Binder design against an XRE family transcriptional regulator

The target was an XRE family transcriptional regulator from Streptomyces, possibly a single domain of it.

Target sequence: ARPGMPKPVRTSVPAVPGLVDGITHMAYVTDASWGLLAANEPFCALFPKGRAPDNTMRWMLWDGREHLTDWATDWAPFVLPQLQAALAARPDDPTLQAIERDVHADPELHDLYTQGSTGYIHPDGDERPIRHAVLGDGWVTMCAAQPMAAPGARLVILVFHAGPERAHARTPMLRAR

Starting minibinder sequence: SLTEEELEEILDELIEEFVEDVKFAKDAEEVSKAMKKFFNKFQELLPDGDPEYDWEFVLSIVL

The two are predicted to dock like this:
Amino acid sequence: ARPGMPKPVRTSVPAVPGLVDGITHMAYVTDASWGLLAANEPFCALFPKGRAPDNTMRWMLWDGREHLTDWATDWAPFVLPQLQAALAARPDDPTLQAIERDVHADPELHDLYTQGSTGYIHPDGDERPIRHAVLGDGWVTMCAAQPMAAPGARLVILVFHAGPERAHARTPMLRAR
Amino acid sequence: SLTEEELEEILDELIEEFVEDVKFAKDAEEVSKAMKKFFNKFQELLPDGDPEYDWEFVLSIVL
């Protein structure tokens, strides 16, 4: 916010120039239900036609499975709890409700979602394996920050690291019974 | 208190500092530190309890 300044337009914000365009890593901003608000060119280059998805949660859970390496072990267990937390904070959000309905209609996602954590995962840096269309197989570290008081917008910077080794060692996982 | 022009200058400088910090960050840990620094400073500029500044709306405009 810019207190005391002319107030910005208070409608949806489809054109947010500036912040992410100045970032050389893949970067994007979403609203509380993962609706895409802004994306820079490096992020858009991940996608086949250079077009980022309208909703990044939906992409991670469905269309992105082909690009998110080891999806069922290294992506879905980290992504689904975020959806649960968002619904707990905004239970009447129709976009989140629709995503959850579609999760339950998908047998694999339903099983992963209703099992909750199939093991305790304690990442030391949200590194996830990915197939980069240009740079090949590697890892992205998901650098995300948002105010605790208002988890309504997410700025995410994805730092790519090529090759088979993670940038940081992982804490061993604990498995639920 | 800050004038409107002074506040805009502070925000522009904050954004420039953030972009520079990320540009020269050597790894993801330094990127994360830059992000936390940016949001901490940004939050210090927001008046507490101002109903006209919905945090979600404001963050989407700044970013």

Every structure and binding effect here is a model prediction, and experiments might show something different.

1. We began with three edits to the binder, Met35Arg, Tyr53Met and Phe57Trp, and predicted affinity was far lower than at the start. Met35, on helix 2, had rested against the target's strand residues Cys143, Ala144, Ala145, Leu155 and Ile157. On helix 3, Tyr53 had touched the target's Arg2, while Phe57 had no stable partner. Putting a charge on that nonpolar strand surface was a plausible cause, but the variant could not be placed reliably, and the edits were not separated.

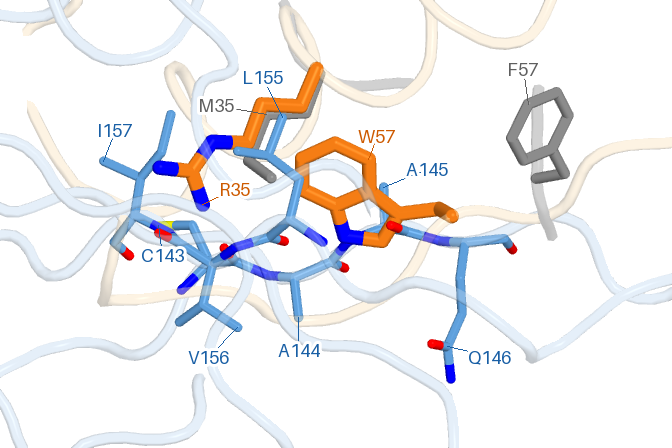
Met35Arg and Phe57Trp, laid onto the earlier pose near the target's Cys143, Ala145, Leu155 and Ile157, with old side chains gray, new ones orange and target residues blue, as in all the close-ups. Only one of the repeated predictions is pictured each time, with dashes for its possible hydrogen bonds; the text follows the consensus of the predictions, so the two can differ.

2. Next came Gln43Leu, in helix 2, which gave lower predicted affinity. The glutamine had leaned on the target's Pro147, but leucine found no lasting contact. The binder shifted, and its Val31 left the target's Val159. A greasier side chain was apparently no advantage beside this loop.

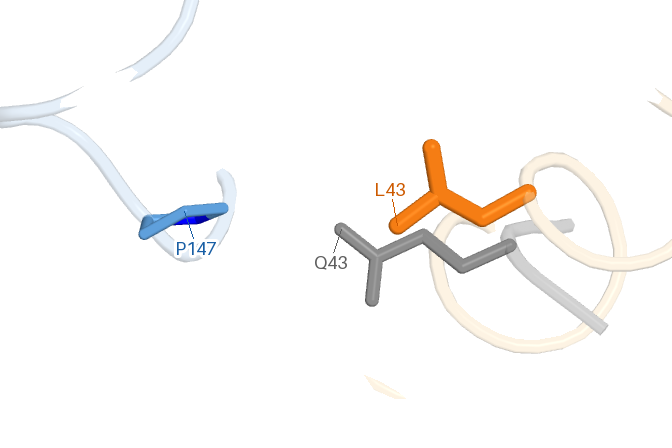
Gln43Leu, with the target's Pro147.

3. With Ser32Asp, Glu56Leu and Leu63Lys together, predicted affinity was essentially unchanged. Asp32 only grazed the target's Cys143, as serine had, and Leu56 newly brushed its Pro8. At the binder's tail, lysine gave up leucine's contact with the target's Val29. The pose moved, and the binder's Trp55 left the target's Ala150. These losses were either cheap or offset, and we stayed with the starting design.

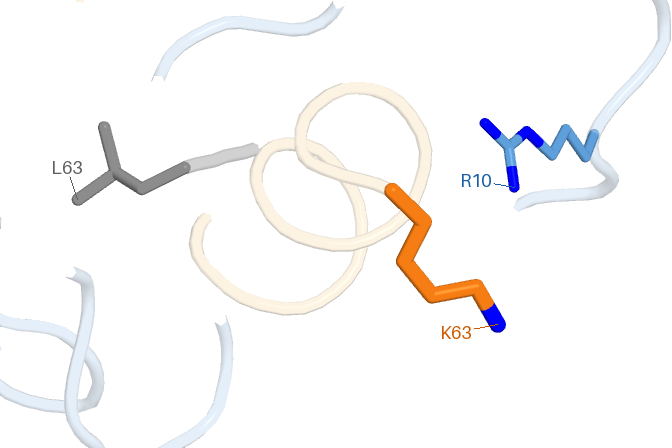
Leu63Lys near the target's Arg10, with the old binder laid onto the new pose.

4. Asp54Ile, in helix 3, lowered predicted affinity. Neither side chain touched the target consistently, so the effect was probably indirect. Aspartate often stabilizes the beginning of a helix, and replacing it may have disturbed this one. The binder did move, parting its Trp55 from the target's Ala150 and its Leu63 from Val29.

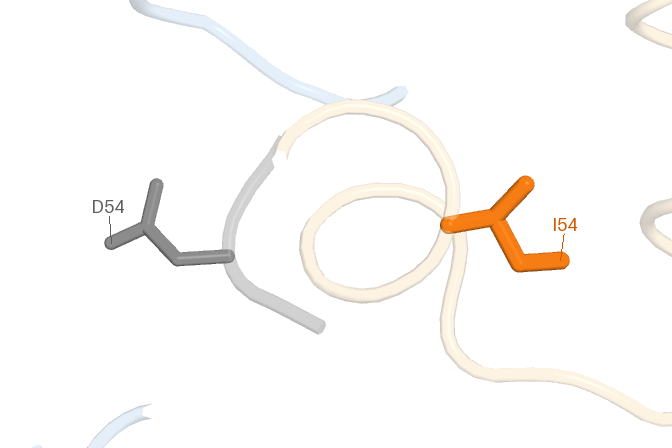
Asp54Ile, with the old binder laid onto the new pose and no target residue near enough to draw.

5. For Phe42Leu, in helix 2, predicted affinity stayed about level. The pose shifted, but neither the ring nor the smaller leucine had a steady partner on the target. The edit was not kept.

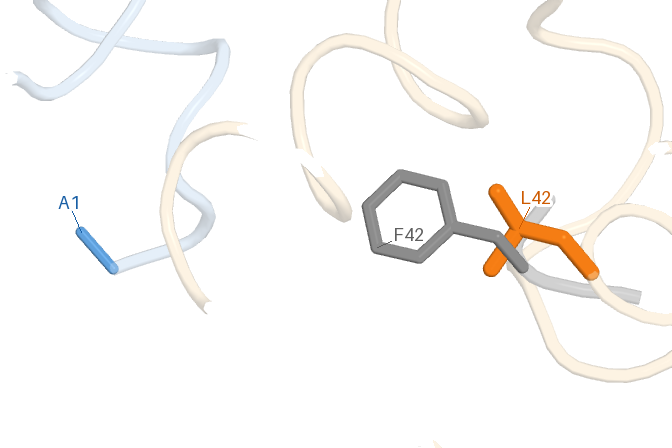
Phe42Leu, with the target's Ala1.

6. Leu7Ala, in helix 1, made no appreciable difference to predicted affinity. This position had no regular target contact before or after. As the binder resettled, its Phe39 lost the target's Leu155 and its Trp55 lost Ala150, seemingly at little cost. The starting design remained the best design so far.

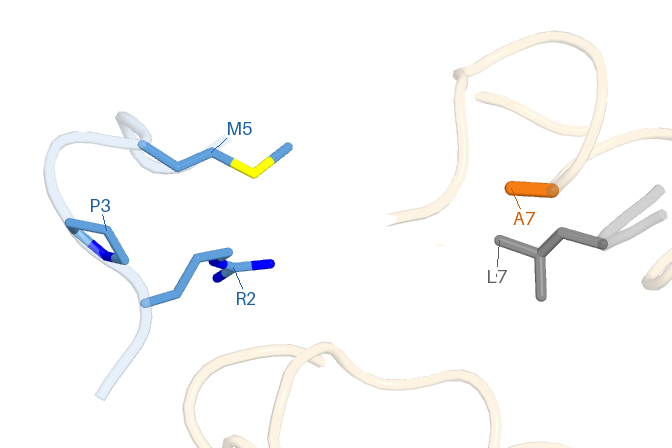
Leu7Ala, with the target's Arg2, Pro3 and Met5.

7. The next design combined Asp12Ala, Asp27Glu and Ser32Arg, and its predicted affinity was higher. In helix 1, Ala12 met the target's Val16, where aspartate had made no steady contact. In the following loop, Glu27, one carbon longer than the unpartnered aspartate, hydrogen-bonded to the target's His161. Where Ser32 had only skimmed the target's Cys143, arginine lay against both Cys143 and Asp124 and hydrogen-bonded to the backbone of Met142. In the shifted pose, the binder's Ala25 backbone also bonded to the target's His25, and its Trp55 reached Pro151. Longer side chains reaching polar partners may have helped, though no edit could be credited alone. All three were carried forward in the new best design so far.

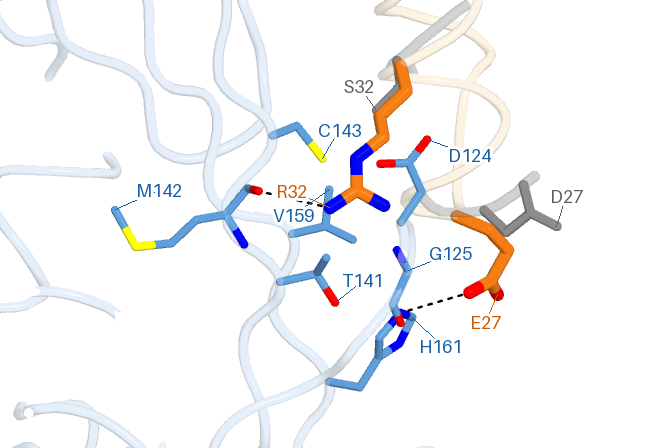
Ser32Arg and Asp27Glu, with the target's Asp124, Met142, Cys143 and His161.

8. To that design we added Phe42Glu, Leu59Ile and Leu63Asp, and predicted affinity was much lower. Phe42 had by now been touching the target's Met148; glutamate kept that contact, added Pro147 and hydrogen-bonded to the backbone of Met148 and Ala149. But Ile59 lost leucine's faint contact with the target's Ala153, and Asp63 lost Val29 and Leu37. The binder shifted, gaining a contact from its Tyr53 to the target's Gln146, while its Arg32 lost the Met142 bond and its Trp55 left Pro151. The new hydrogen bonds apparently could not cover the losses, though the blame could not be assigned to one edit.

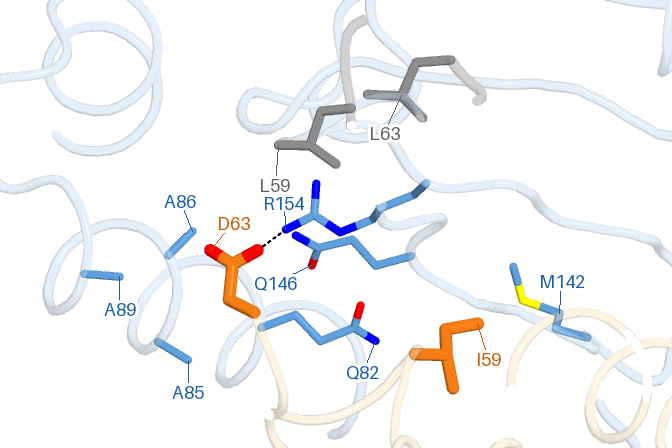
Leu63Asp and Leu59Ile, with the old binder laid onto the new pose, and target residues including Gln82, Met142, Gln146 and Arg154.

9. Ile15Leu, Met35Phe and Ser60Asp left predicted affinity about where it was. Leu15 kept the target's Leu19 and added Val13. Phe35 covered methionine's patch except for Ala144, suggesting that a nonpolar ring could fit there. Position 60 traded contact with the target's Arg10 for a backbone hydrogen bond to its Gln82. The pose moved, bringing gains such as the binder's Val19 on the target's Ile23, and losses such as the binder's Phe18 leaving Leu19. These may have cancelled out, and none of the edits was kept.

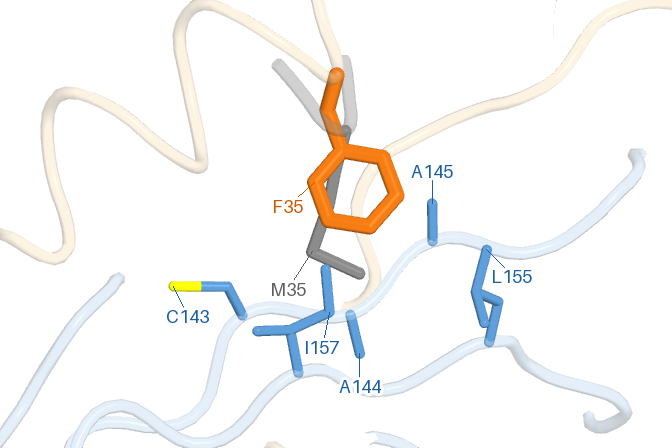
Met35Phe, with the target's Cys143, Ala144, Ala145, Leu155 and Ile157.

10. We then returned to Phe42Leu, now on top of design 7, and predicted affinity was higher. Leucine gave up the ring's contact with the target's Met148 and made none of its own. Elsewhere, the binder's Ile15 gained the target's Pro17, and its Trp55 moved from Pro151 to Pro147. The smaller side chain may have let other residues settle better, but the same edit had been neutral in design 5, so any benefit depended on context. This became the best design so far.

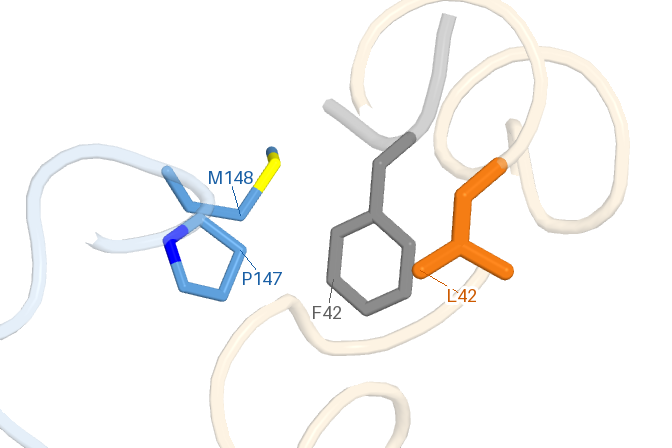
Phe42Leu, with the target's Pro147 and Met148.

11. Leu63Phe, at the binder's tail, came out with lower predicted affinity. Leucine had sat on the target's Val29 and Leu37; phenylalanine kept Val29 but exchanged Leu37 for Leu19. The binder shifted, its Phe18 gaining the target's Ile157 and its Ile15 losing Pro17. Both side chains were hydrophobic, so the ring's size or shape was the likelier problem.

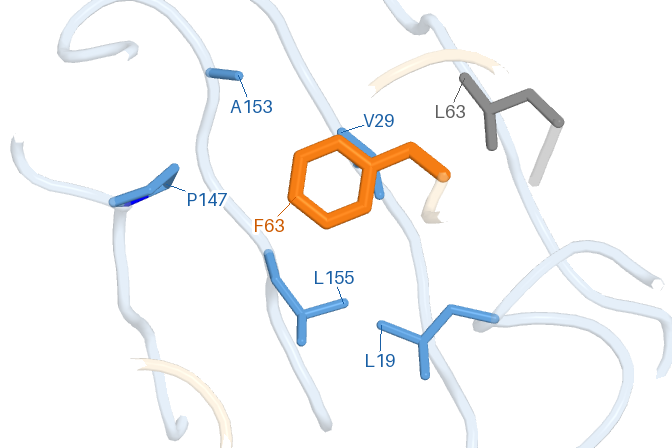
Leu63Phe near the target's Leu19, Val29 and Leu155, with the old binder laid onto the new pose.

12. Lys26Pro, Trp55Met and Leu63Phe together put predicted affinity below that of design 10. Loop position 26 stayed marginal, brushing the target's His25 and Val159 instead of Val159 and His161. Methionine lost the hold of tryptophan's broad ring on the target's Pro147 and Ala153, and Phe63 had no steady partner. In the altered pose, the binder's Glu8 and Ile61 left the target's Val16, and its Ile15 left Pro17. Since Leu63Phe had been unfavorable alone, the cost of the other edits was uncertain.

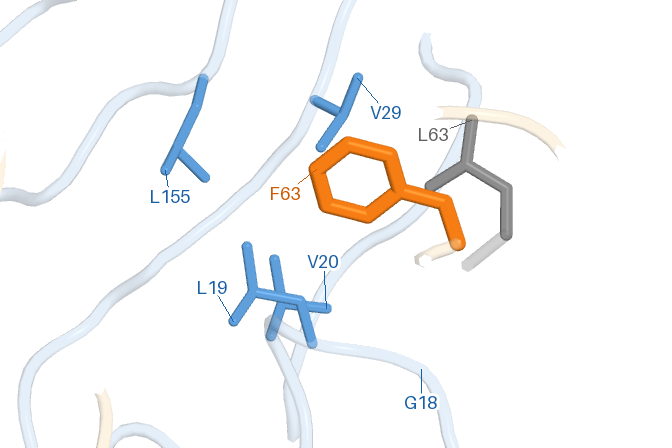
Leu63Phe near the target's Gly18, Leu19, Val20 and Val29, with the old binder laid onto the new pose.

13. After the single edit Met35Tyr, predicted affinity was far lower. Tyrosine kept all of methionine's partners and even hydrogen-bonded to the target's backbone at Cys143 and Leu155. Yet the binder shifted. Its Val22 gained the target's Ile157, but its Glu8 lost Val16, Phe18 lost Ile23 and Phe38 lost Leu19. Phenylalanine had been tolerated here alongside other edits, so accommodating the extra hydroxyl may have pried the binder from the target's loop.

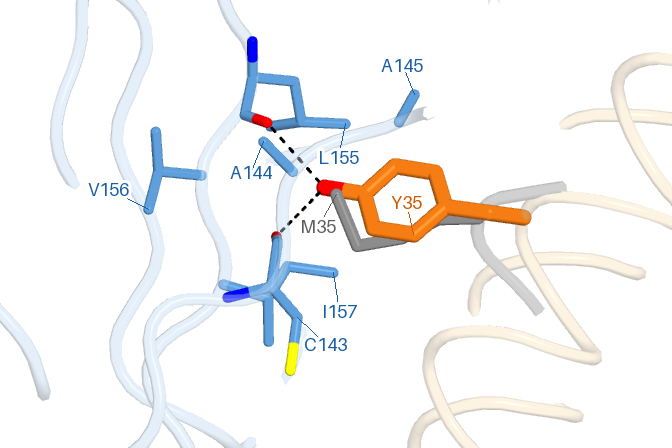
Met35Tyr, with the target's Cys143, Ala144, Ala145, Leu155 and Ile157.

14. Val22Ala, Lys26His and Glu27Met brought a steep drop in predicted affinity. Val22, in helix 1, had lightly touched the target's Ile23, Thr24, His25 and Ile157, and Lys26 had grazed its Val159 and His161. Methionine was ill suited to replace Glu27's hydrogen bond to His161. That may have mattered, but no dependable pose emerged to show it.

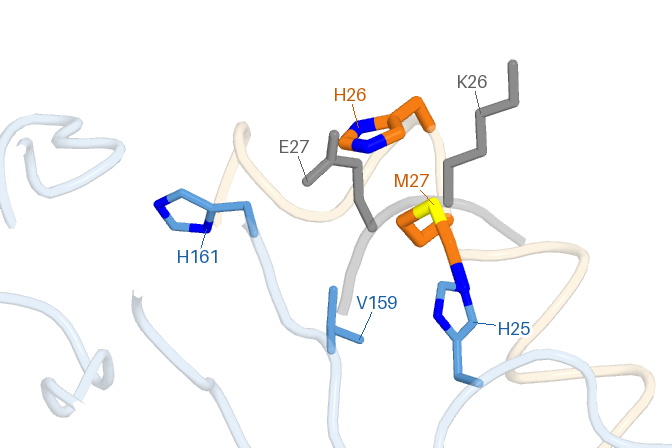
Glu27Met and Lys26His, with the target's His25, Val159 and His161.

15. With Glu27Tyr, Ala28Asn and Val62Ile, predicted affinity was much lower. Glu27 had bonded to the target's His161, and Ala28, in helix 2, had sat against its Thr141. Val62, in helix 3, had held the target's Leu19 through packing and a backbone-to-backbone hydrogen bond. Each replacement was bulkier, so crowding was possible, but the variant's placement was too uncertain to tell.

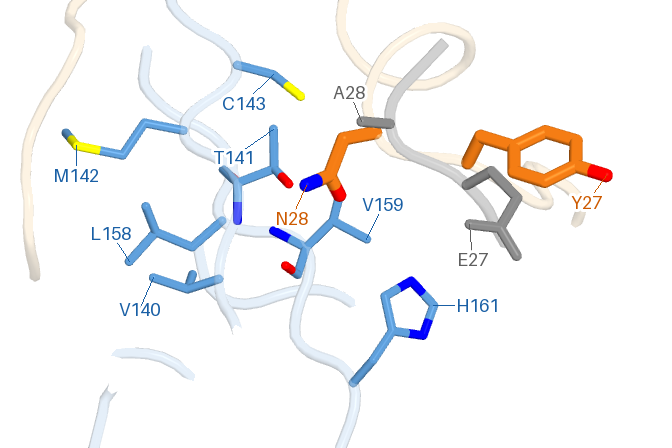
Ala28Asn and Glu27Tyr, laid onto the earlier pose near the target's Thr141, Val159 and His161.

16. Gln43Glu gave lower predicted affinity. Both side chains merely skimmed the target's Met148. Farther off, the binder's Arg32 gained contact with the target's Asp124 and Gly125, while its Glu27 lost the bond to His161. The local contacts did not explain the decline.

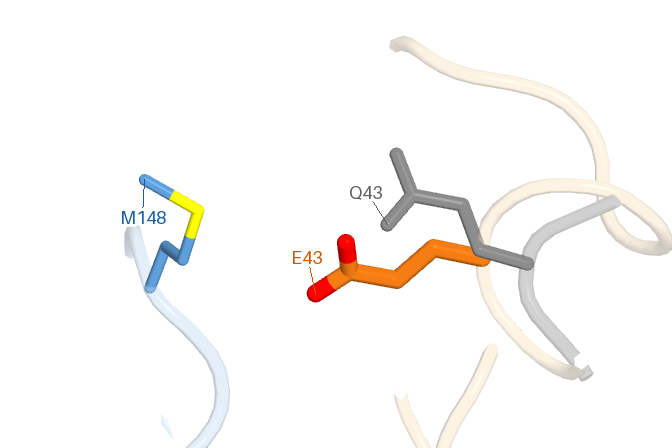
Gln43Glu, with the target's Met148.

The best overall was design 10, carrying Asp12Ala, Asp27Glu, Ser32Arg and Phe42Leu. Its interface was modelled with confidence, and its predicted affinity was far higher than the starting design's.

Final sequence: SLTEEELEEILAELIEEFVEDVKFAKEAEEVRKAMKKFFNKLQELLPDGDPEYDWEFVLSIVL

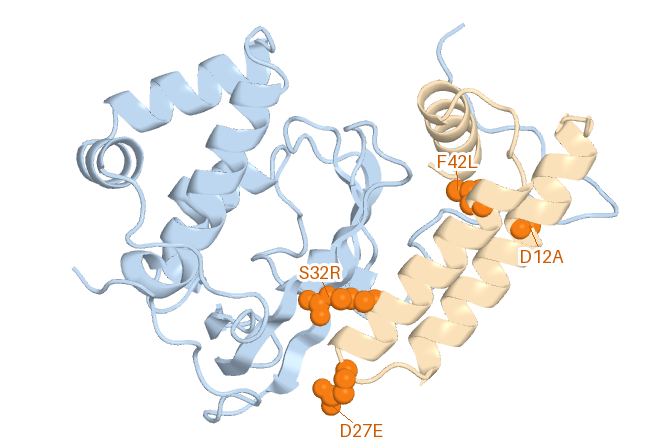
The whole final complex, with the target pale blue, the binder pale orange and the side chains that differ from the start as orange spheres.

So what did this target want? The predictions favored a nonpolar center, with the binder's Val31, Met35 and Phe39 covering the target's strands around Cys143, Ala145, Leu155 and Ile157, and a small Ala28 against Thr141. The binder's Ile15, Phe18, Phe38 and Val62 gathered around the target's Leu19, with Val62 also pairing backbones. Trp55 offered a broad ring to the target's Pro147 and Ala153, and Leu63 an aliphatic side chain to its Val29 and Leu37.

At the rim, the predictions favored a set of edits that included long, charged side chains. In the final model, the binder's Glu27 hydrogen-bonded to the target's His161, and its Arg32 formed a salt bridge with Asp126. With that set in place, leucine was preferred to phenylalanine at binder position 42.

They argued against tyrosine at binder position 35, phenylalanine at 63, isoleucine at 54, and leucine or glutamate in place of Gln43. Arginine at 35, aspartate at 63 and replacements for Glu27 were also suspect, though tested only alongside other edits. Above all, they favored keeping the nonpolar contacts together over adding hydrogen bonds at their expense.